# Reshaping a minibinder for a thioesterase-like protein

The target is a fluoroacetyl-CoA-specific thioesterase-like domain-containing protein from Candidatus Thermoplasmatota.

Target sequence: MLEPGLECEDEFLVTEKHAVDFMGGPGVLSTPSMISMMEEVAWACVEDKLPEGQTTVGVYVCVEHRKPALVGSTVRVKARLTEVQGRLLTFHVEVRLGEDIVGVGEHRRFVIDKDRFLASLR

Starting minibinder: MSYNPEEDLEELKRRLEEALEKTRNENVTVTLQLQVPSPEGDGYAVVRLWVEGGEVKAFVKEYEPDALPDEPVEVKDITVEEAFEILREAAS

A model of the two together, with the target as the first chain:
């Protein structure tokens, strides 16, 4: 059952596909990739707790990107469910590198019927 | 598969104002992004506000139903006013 307080965390190796060039040196984690990692953790956090036939889609992001994370670094990405309003799920999301907060913010996902979602992927 | 942002519009305005002030005073970037039903047809739109240095850029990407994120049918720079117009229309 989905209740506020549910919290999940995963680790991601920052690779070249997650990165943008920084003055010709090694790449750093891009903001779009950081957001993708936040979304993935939030999605996974609730996916197996939904009634059969349902999943979530991302509908809102409000995040700060505060510090760089170099390619080759491993970041920790955390999502905490803070509010449930019908089908709307609100998460606090953060990305850390060691003690540093790389990014932090809020992400919202909406619960939908899975068969409509799967049909849209075919 | 659309999210109705009606209750979020005033909150989004506040967050934009806070982001503008914060990015004037701190070296951070703030991204505000919503996925909404397209006002034209049954596709969807992604509206993004990118805030840095006390300035905002706004973009919209339009998609057919079932389109993948890398398959927009239209991408254009818009004003902040246009972004909120799109969001308001999606909420009605």
């Amino acid at each position: 059952m989905l209740e506020p307080g549910l919290e999940c965390e995963d680790e991601f190796l920052v690779t070249e596909k997650h990165a943008v060039d920084f003055m010709g040196g090694p790449g750093v984690l891009s903001t779009p990739s950081m957001i993708s990692m936040m979304e993935e953790v939030a999605w996974a956090c609730v996916e197996d707790k939904l009634p059969e036939g349902q999943t979530t889609v991302g509908v809102y992001v409000c995040v700060e990107h505060r510090k760089p994370a170099l390619v080759g670094s491993t970041v920790r990405v955390k999502a905490r469910l803070t509010e449930v309003q019908g089908r709307l799920l609100t998460f606090h999301v953060e990305v850390r590198l060691g003690e540093d907060i790389v990014g932090v913010g809020e992400h919202r996902r909406f619960v939908i019927d899975k068969d409509r979602f799967l049909a849209s992927l075919r | 598969m659309s999210y109705n942002p009606e209750e979020d519009l005033e909150e989004l305005k506040r967050r934009l104002e806070e982001a503008l002030e914060k990015t004037r005073n701190e070296n951070v970037t703030v991204t505000l992004q919503l996925q909404v039903p397209s006002p034209e047809g049954d596709g969807y739109a992604v509206v993004r506000l990118w805030v840095e240095g006390g300035e905002v850029k706004a973009f919209v990407k339009e998609y057919e139903p079932d389109a993948l994120p890398d398959e927009p049918v239209e991408v254009k720079d818009i004003t902040v006013e246009e972004a909120f117009e799109i969001l308001r229309e999606a909420a009605s």

However plausible they look, all structures and binding effects here are computed predictions, not measurements.

## Round 1: Y3F/R15M

The binder's loop residue Y3 rests against target V59 and L88. Its R15, on the first helix, hydrogen-bonds to target Y60, lies against C62 and forms a salt bridge with E106.

The variant is dropped: it is predicted to bind far worse, with no reliable placement on the target. Methionine lacks arginine's charge and hydrogen-bond donors, a likely cost, though Y3F may contribute.

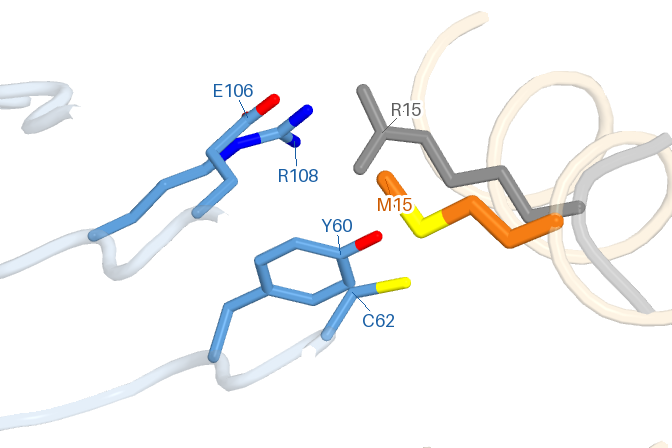
R15M overlaid on the earlier pose, with the old side chain gray, the new one orange and target Y60, C62, E106 and R108 blue. Dashes in these pictures mark polar contacts in a single prediction; the text goes by what most predictions agree on, which may be fewer bonds.

## Round 2: R15N/Q33M/D66W

R15 changes along with Q33, on the binder's first strand, whose backbone pairs with target V61, and loop residue D66, which touches target S120.

Carrying these substitutions, the binder is expected to bind far worse than the start. Its position is uncertain. Asparagine can hydrogen-bond, but it is neutral and probably too short to replace arginine.

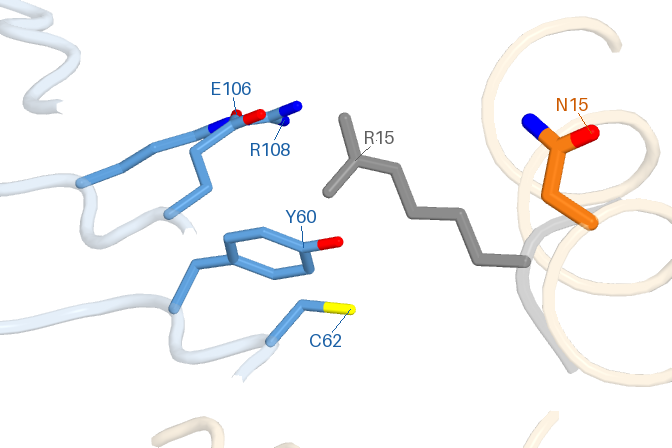
R15N overlaid on the earlier pose, beside target Y60, C62, E106 and R108.

## Round 3: M1I/D8E/T31S

Binder M1 sits against target V57 and F117, and helix residue D8 forms a salt bridge with target R108. On the strand, binder T31 touches target I35 and pairs its backbone with V63.

Versus the start, modelled binding is far worse. No dependable complex emerges to show which of these conservative substitutions is responsible.

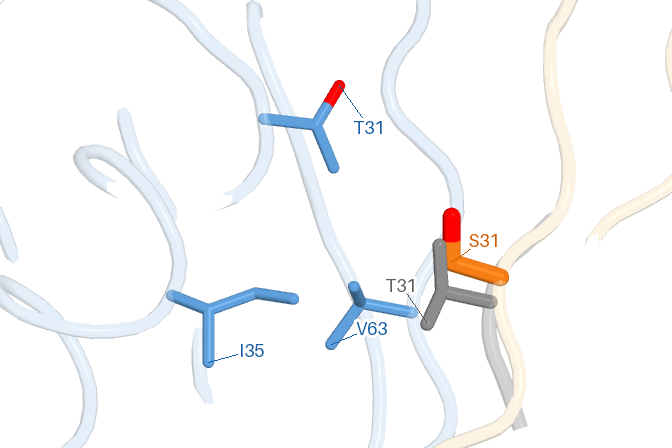
The binder's T31S, with the target's own T31, I35 and V63.

## Round 4: R15D/V28E/W50L

Binder R15 reverses its charge. Also changing are V28, in a loop against target R66, and W50, on the second strand against target T31.

This mutant's predicted binding is greatly diminished, and its placement is unresolved. Aspartate would face target E106, so repulsion is plausible, and shrinking W50 may cost packing too.

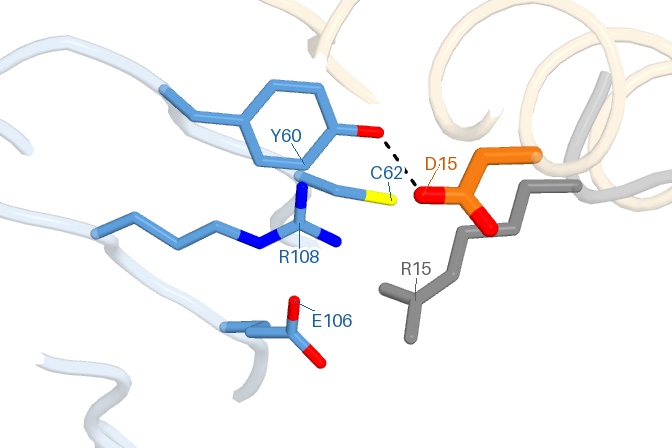
R15D among target Y60, C62, E106 and R108.

## Round 5: Y3T/T29S/Q33V

Binder Y3 contacts target V59 and L88, while strand residues T29 and Q33 make backbone hydrogen bonds to target H65 and V61.

Binding after these substitutions is, by prediction, sharply reduced. Both backbone bonds survive, and V33 adds contact with target V61, but T3 has no lasting partner. Losing the aromatic ring from that hydrophobic patch is a reasonable suspect.

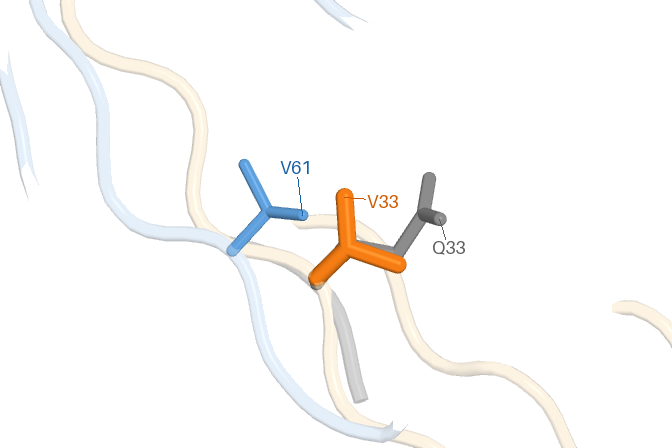
Q33V next to target V61.

## Round 6: L12W/T29H

On the binder's helix, L12 grazes target Y60. On its strand, T29 pairs with target H65.

Computed binding with L12W/T29H worsens greatly, and no clear docking arrangement remains. Both replacements are bulkier, so crowding is possible at either site.

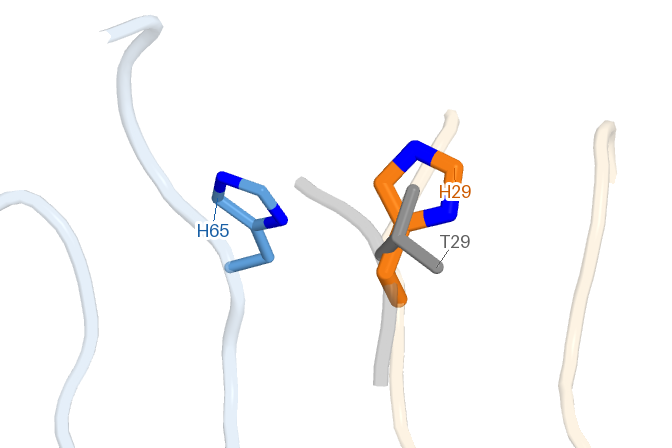
T29H overlaid on the earlier pose, by target H65.

## Round 7: E11D/R15K

Both helix substitutions preserve charge. Binder E11 lightly contacts target R108, and R15 reaches target Y60, C62 and E106.

The variant is discarded, with far weaker predicted binding and no trustworthy pose. Charge alone appears insufficient: lysine lacks arginine's broad hydrogen-bonding group, and aspartate has less reach than glutamate.

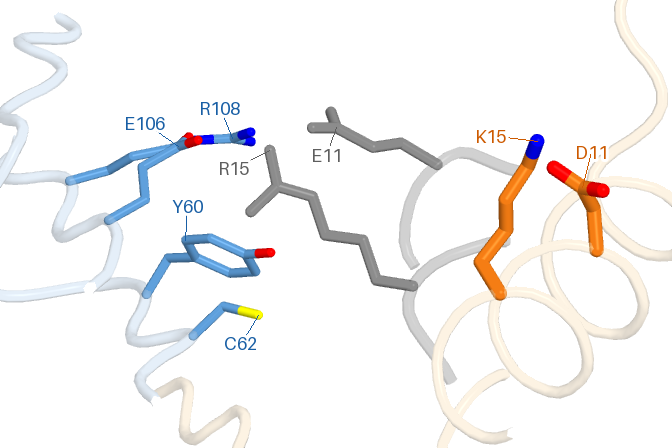
E11D/R15K overlaid on the earlier pose, with target Y60, C62, E106 and R108.

## Round 8: L12F/L32K

Two binder leucines change: L12, at the edge of target Y60, and strand residue L32, against target C62.

With this pair, the binder is predicted to bind far worse than the start. It cannot be placed reliably, but lysine may bring an unpaired charge into a nonpolar contact.

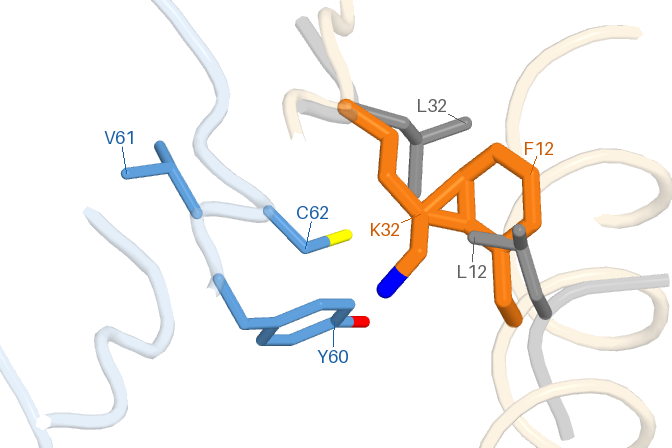
L12F/L32K overlaid on the earlier pose, near target Y60, V61 and C62.

## Round 9: D8L/D66G

The binder gives up two aspartates: D8, salt-bridged to target R108, and D66, whose loop meets target S120.

Against the start, D8L/D66G is predicted to bind better, and it becomes the best design so far. L8 only brushes target R108 and G66 only brushes L121, while binder L32 gains contact with target Y60. Better hydrophobic packing may outweigh the lost salt bridge, though neither substitution can take sole credit.

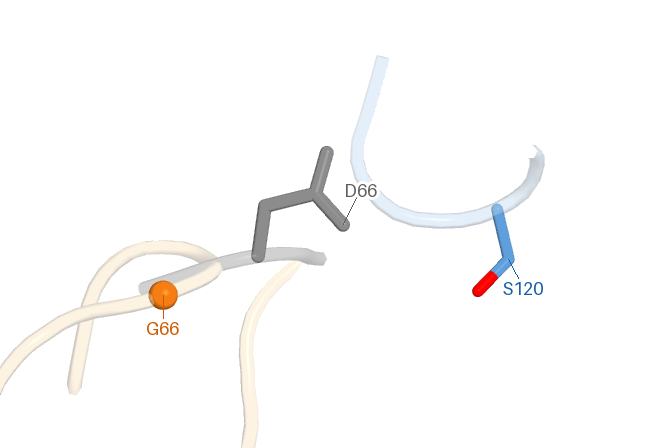
D66G beside target S120.

## Round 10: E11M/V28F/R48K

With D8L/D66G carried forward, binder E11 forms a salt bridge with target R108. V28 leans on target R66, and R48, on the second strand, skims target P32.

The mutant shows greatly diminished binding in the prediction, with no settled position. Losing E11's charge could matter, as could the extra bulk at position 28.

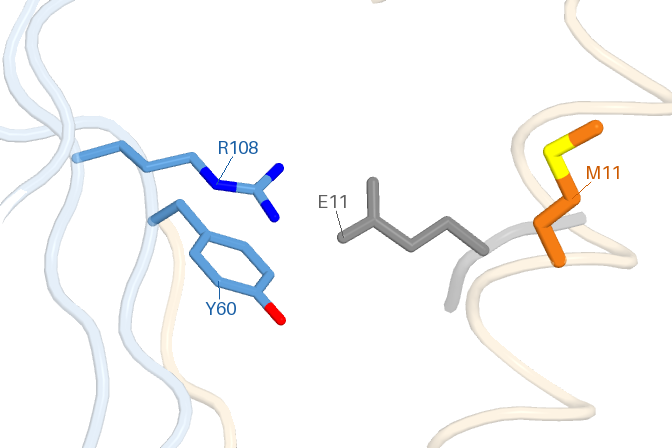
E11M overlaid on the earlier pose, with target Y60 and R108.

## Round 11: R15M/Q35P

Binder R15, still engaging target Y60, C62 and E106, changes together with strand residue Q35, whose backbone bonds to target V59.

Predicted binding afterward is much reduced, and the complex is poorly defined. Beyond the loss of arginine, proline has no backbone NH and probably disturbs strand pairing.

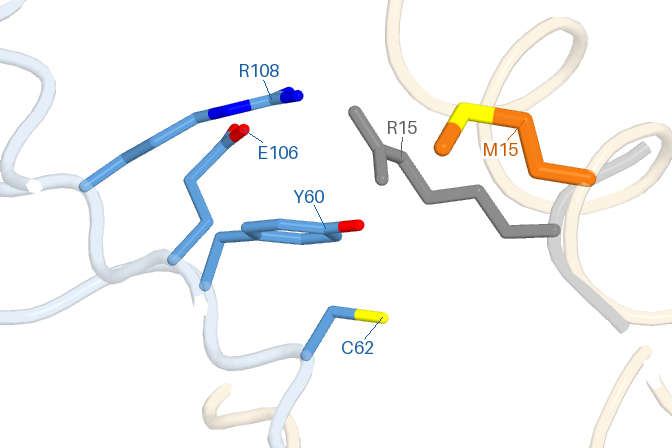
R15M overlaid on the earlier pose, facing target Y60, C62, E106 and R108.

## Round 12: V30R/Q33I

On the binder's first strand, V30 sits loosely beside target C62, V63 and E64, and Q33 pairs with target V61.

Modelled binding with V30R/Q33I falls steeply. A long arginine might fit poorly at position 30, but without a credible pose the cause stays open.

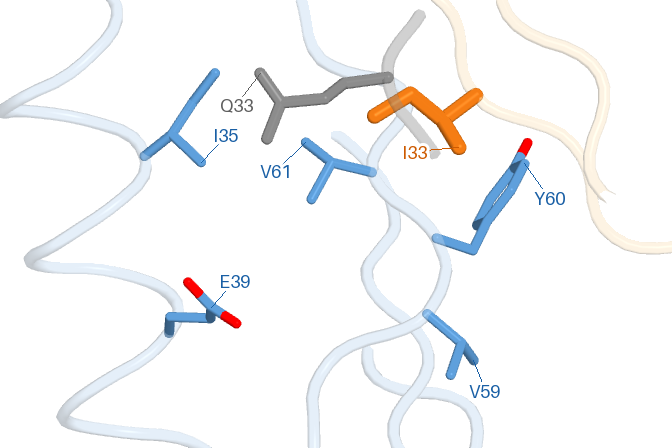
Q33I amid target I35, E39, V59, Y60 and V61.

## Round 13: E11D/L32M/R48I

Binder E11 pairs with target R108, L32 lies against target Y60 and C62, and R48 just reaches target P32.

The variant brings no real gain or loss in predicted binding and is not kept. D11 loses the salt bridge, M32 retains only target C62, and I48 makes no lasting contact. These losses seem tolerable, unless the substitutions offset one another. E11D's presence here also points toward R15K as the problem in round 7.

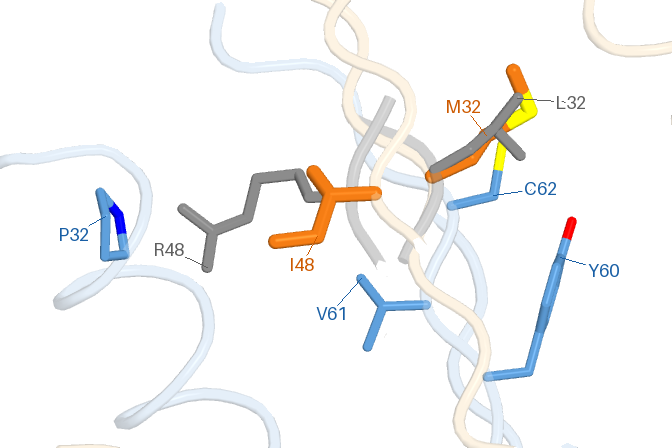
L32M/R48I with target P32, Y60, V61 and C62.

## Round 14: L12A/V30L/Q35G

Binder L12 now rests on target Y60. V30 lightly touches target C62 through E64, and Q35 pairs with target V59.

Carrying all three substitutions, the binder is expected to bind far worse than the best design so far. Its placement is unclear. Alanine may leave a gap at target Y60, and flexible glycine may loosen the strand.

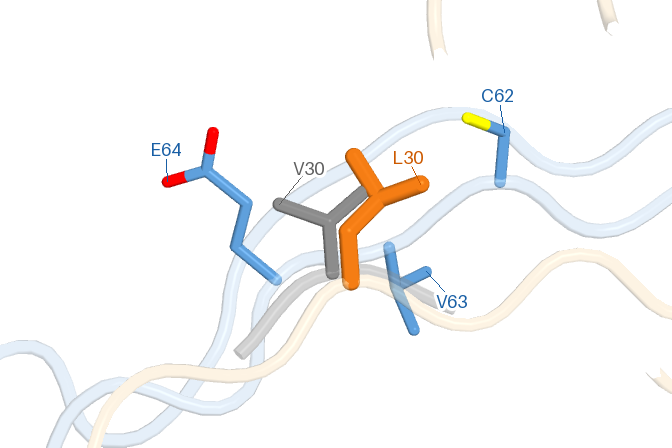
V30L alongside target C62, V63 and E64.

## Round 15: E11V/L34E

Binder E11 is salt-bridged to target R108, and strand residue L34 presses against target Y60.

Versus the best design so far, computed binding is far worse. V11 has no steady partner, and although E34 still meets target Y60, binder L32 no longer does. A carboxylate probably suits that aromatic surface poorly, and the lost salt bridge may add to the cost.

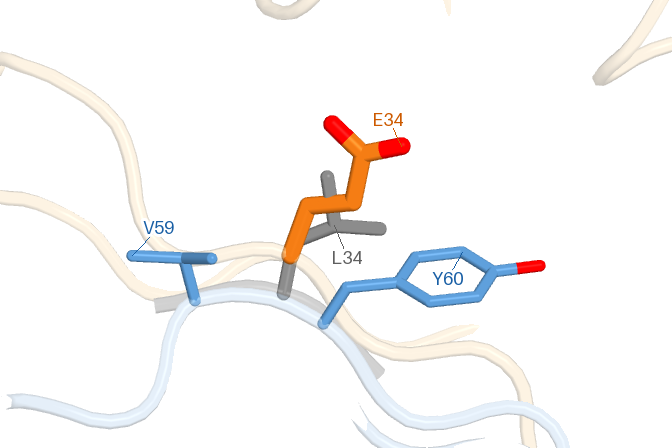
L34E beside target V59 and Y60.

## Round 16: Q35L/R48Q

Binder Q35 holds target V59 through its backbone, while R48 has only a glancing contact with target P32.

This mutant's predicted binding is enhanced, and both substitutions are carried forward. L35 keeps the backbone bond, and Q48 has no persistent target contact. The contacts do not explain the gain.

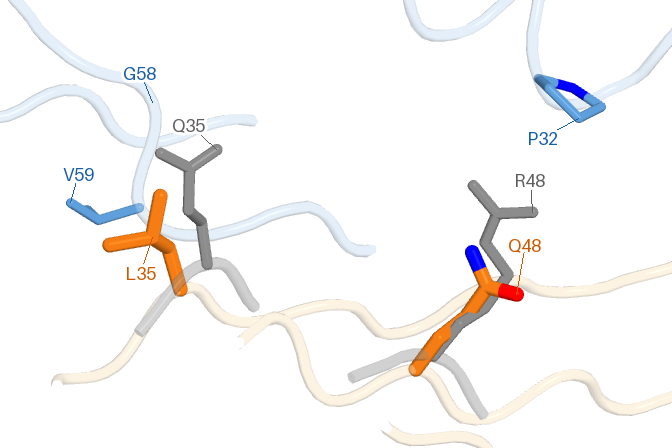
Q35L/R48Q with target P32, G58 and V59.

## Round 17: G66N/L68K

In a binder loop, G66 brushes target L121, and L68 has no regular contact with the target.

Binding after G66N/L68K is predicted to improve, so both stay. N66 grazes target F117, K68 remains unengaged, and binder Y3 trades target L88 for F110. Any benefit may be indirect, since neither new residue touches much.

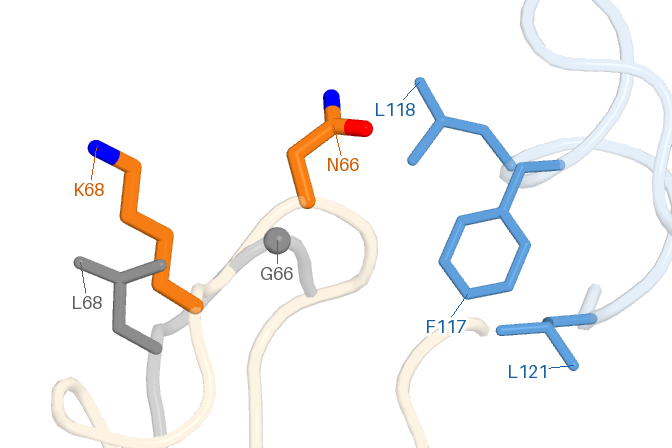
G66N/L68K with target F117, L118 and L121.

## Round 18: S2W/T31S/Q33I

Near the binder's N-terminus, S2 scarcely reaches target F110. Binder T31 touches target I35 and pairs with V63, while Q33 both pairs with and rests against target V61.

Modelled binding with this trio improves, making it the best design so far. W2 spreads across target V59, Y60, L88 and F110, as binder Y3 leaves F110. S31 and I33 keep their backbone bonds, though S31 loses target I35. Binder M1 and E11 gain hydrogen bonds to target R122 and Y60, respectively.

Tryptophan covering a hydrophobic patch is an appealing explanation, but it is not tested alone. T31S and Q33I each appeared in a losing variant, so a poor combination need not condemn every member.

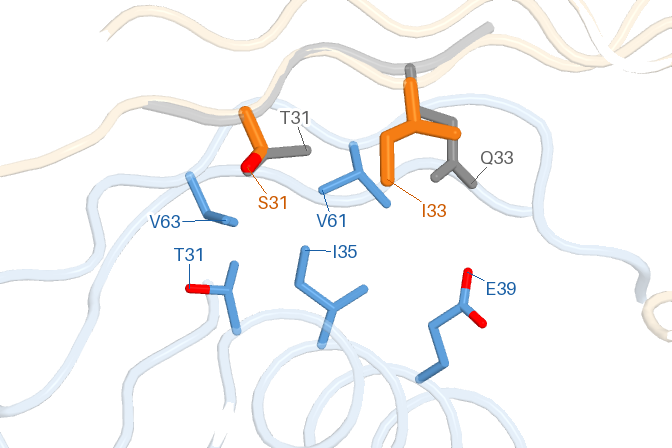
The binder's T31S/Q33I, with target T31, I35, E39, V61 and V63.

## Round 19: E11V/G41E

Binder E11 now bonds to both target Y60 and R108, despite the nearby negative charge of E106. Loop residue G41 skims target R122.

The variant is dropped, as it is predicted to bind worse. V11 touches target Y60 but loses both polar interactions, and E41 finds no stable partner. Binder W2 trades target Y60 and L88 for I112 and F117, Y3 gains target V59, and M1 loses its bond to target R122. Glutamate at position 11 may help hold this region in place, though G41E could also contribute.

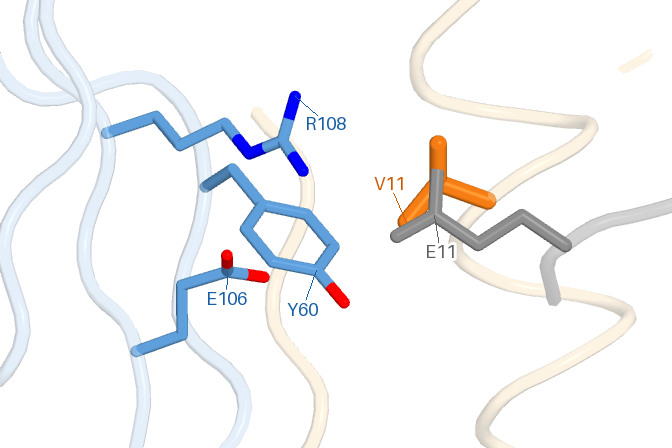
E11V near target Y60, E106 and R108.

## The final design

The overall best comes from round 18. It carries S2W/D8L/T31S/Q33I/Q35L/R48Q/D66N/L68K and is predicted to bind far better than the start, with a confidently modelled interface.

Final sequence: MWYNPEELLEELKRRLEEALEKTRNENVTVSLILLVPSPEGDGYAVVQLWVEGGEVKAFVKEYEPNAKPDEPVEVKDITVEEAFEILREAAS

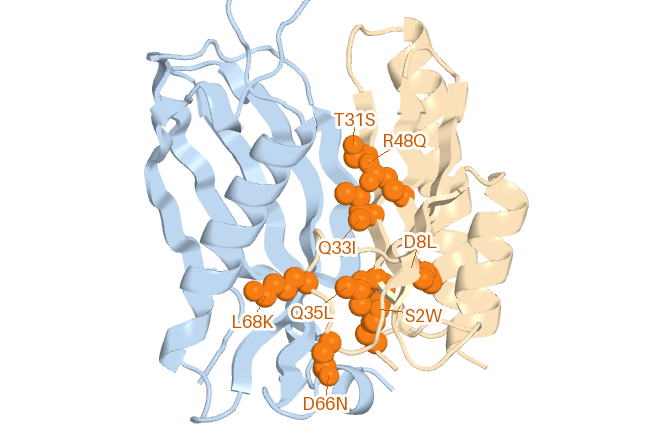
The final complex, with the target pale blue, the binder pale orange and side chains that differ from the start as orange spheres.

## What this target wants

The predictions favor a binder that pairs a strand with the target's own. Binder positions 29, 31, 33 and 35 make backbone hydrogen bonds to target H65, V63, V61 and V59. Isoleucine at 33 and leucine at 35 also lie against those last two valines. Proline and glycine at 35 appear only in losing variants and are best avoided.

Around that strand, the models favor nonpolar contacts: binder L32 on target C62, L8 and L34 on target Y60, and a large aromatic at position 2 over target V59, Y60, L88 and F110. Binder W50 covers target T31, and Y44 meets target F117 and L118. Methionine seems acceptable at 32, whereas variants with a charge at 32 or 34, or a larger or smaller residue than leucine at 12, all fare badly.

On the helix, the predictions favor long, charged side chains: R15 for target Y60 and E106, E11 for target Y60 and R108, and the untested K22 for target E64. Position 11 tolerates aspartate in one combination, but every variant with a nonpolar residue there loses. Because substitutions always come in groups, these preferences are inferences. The most consistent is to keep arginine at 15, since every variant replacing it, even with lysine, is predicted to bind far worse.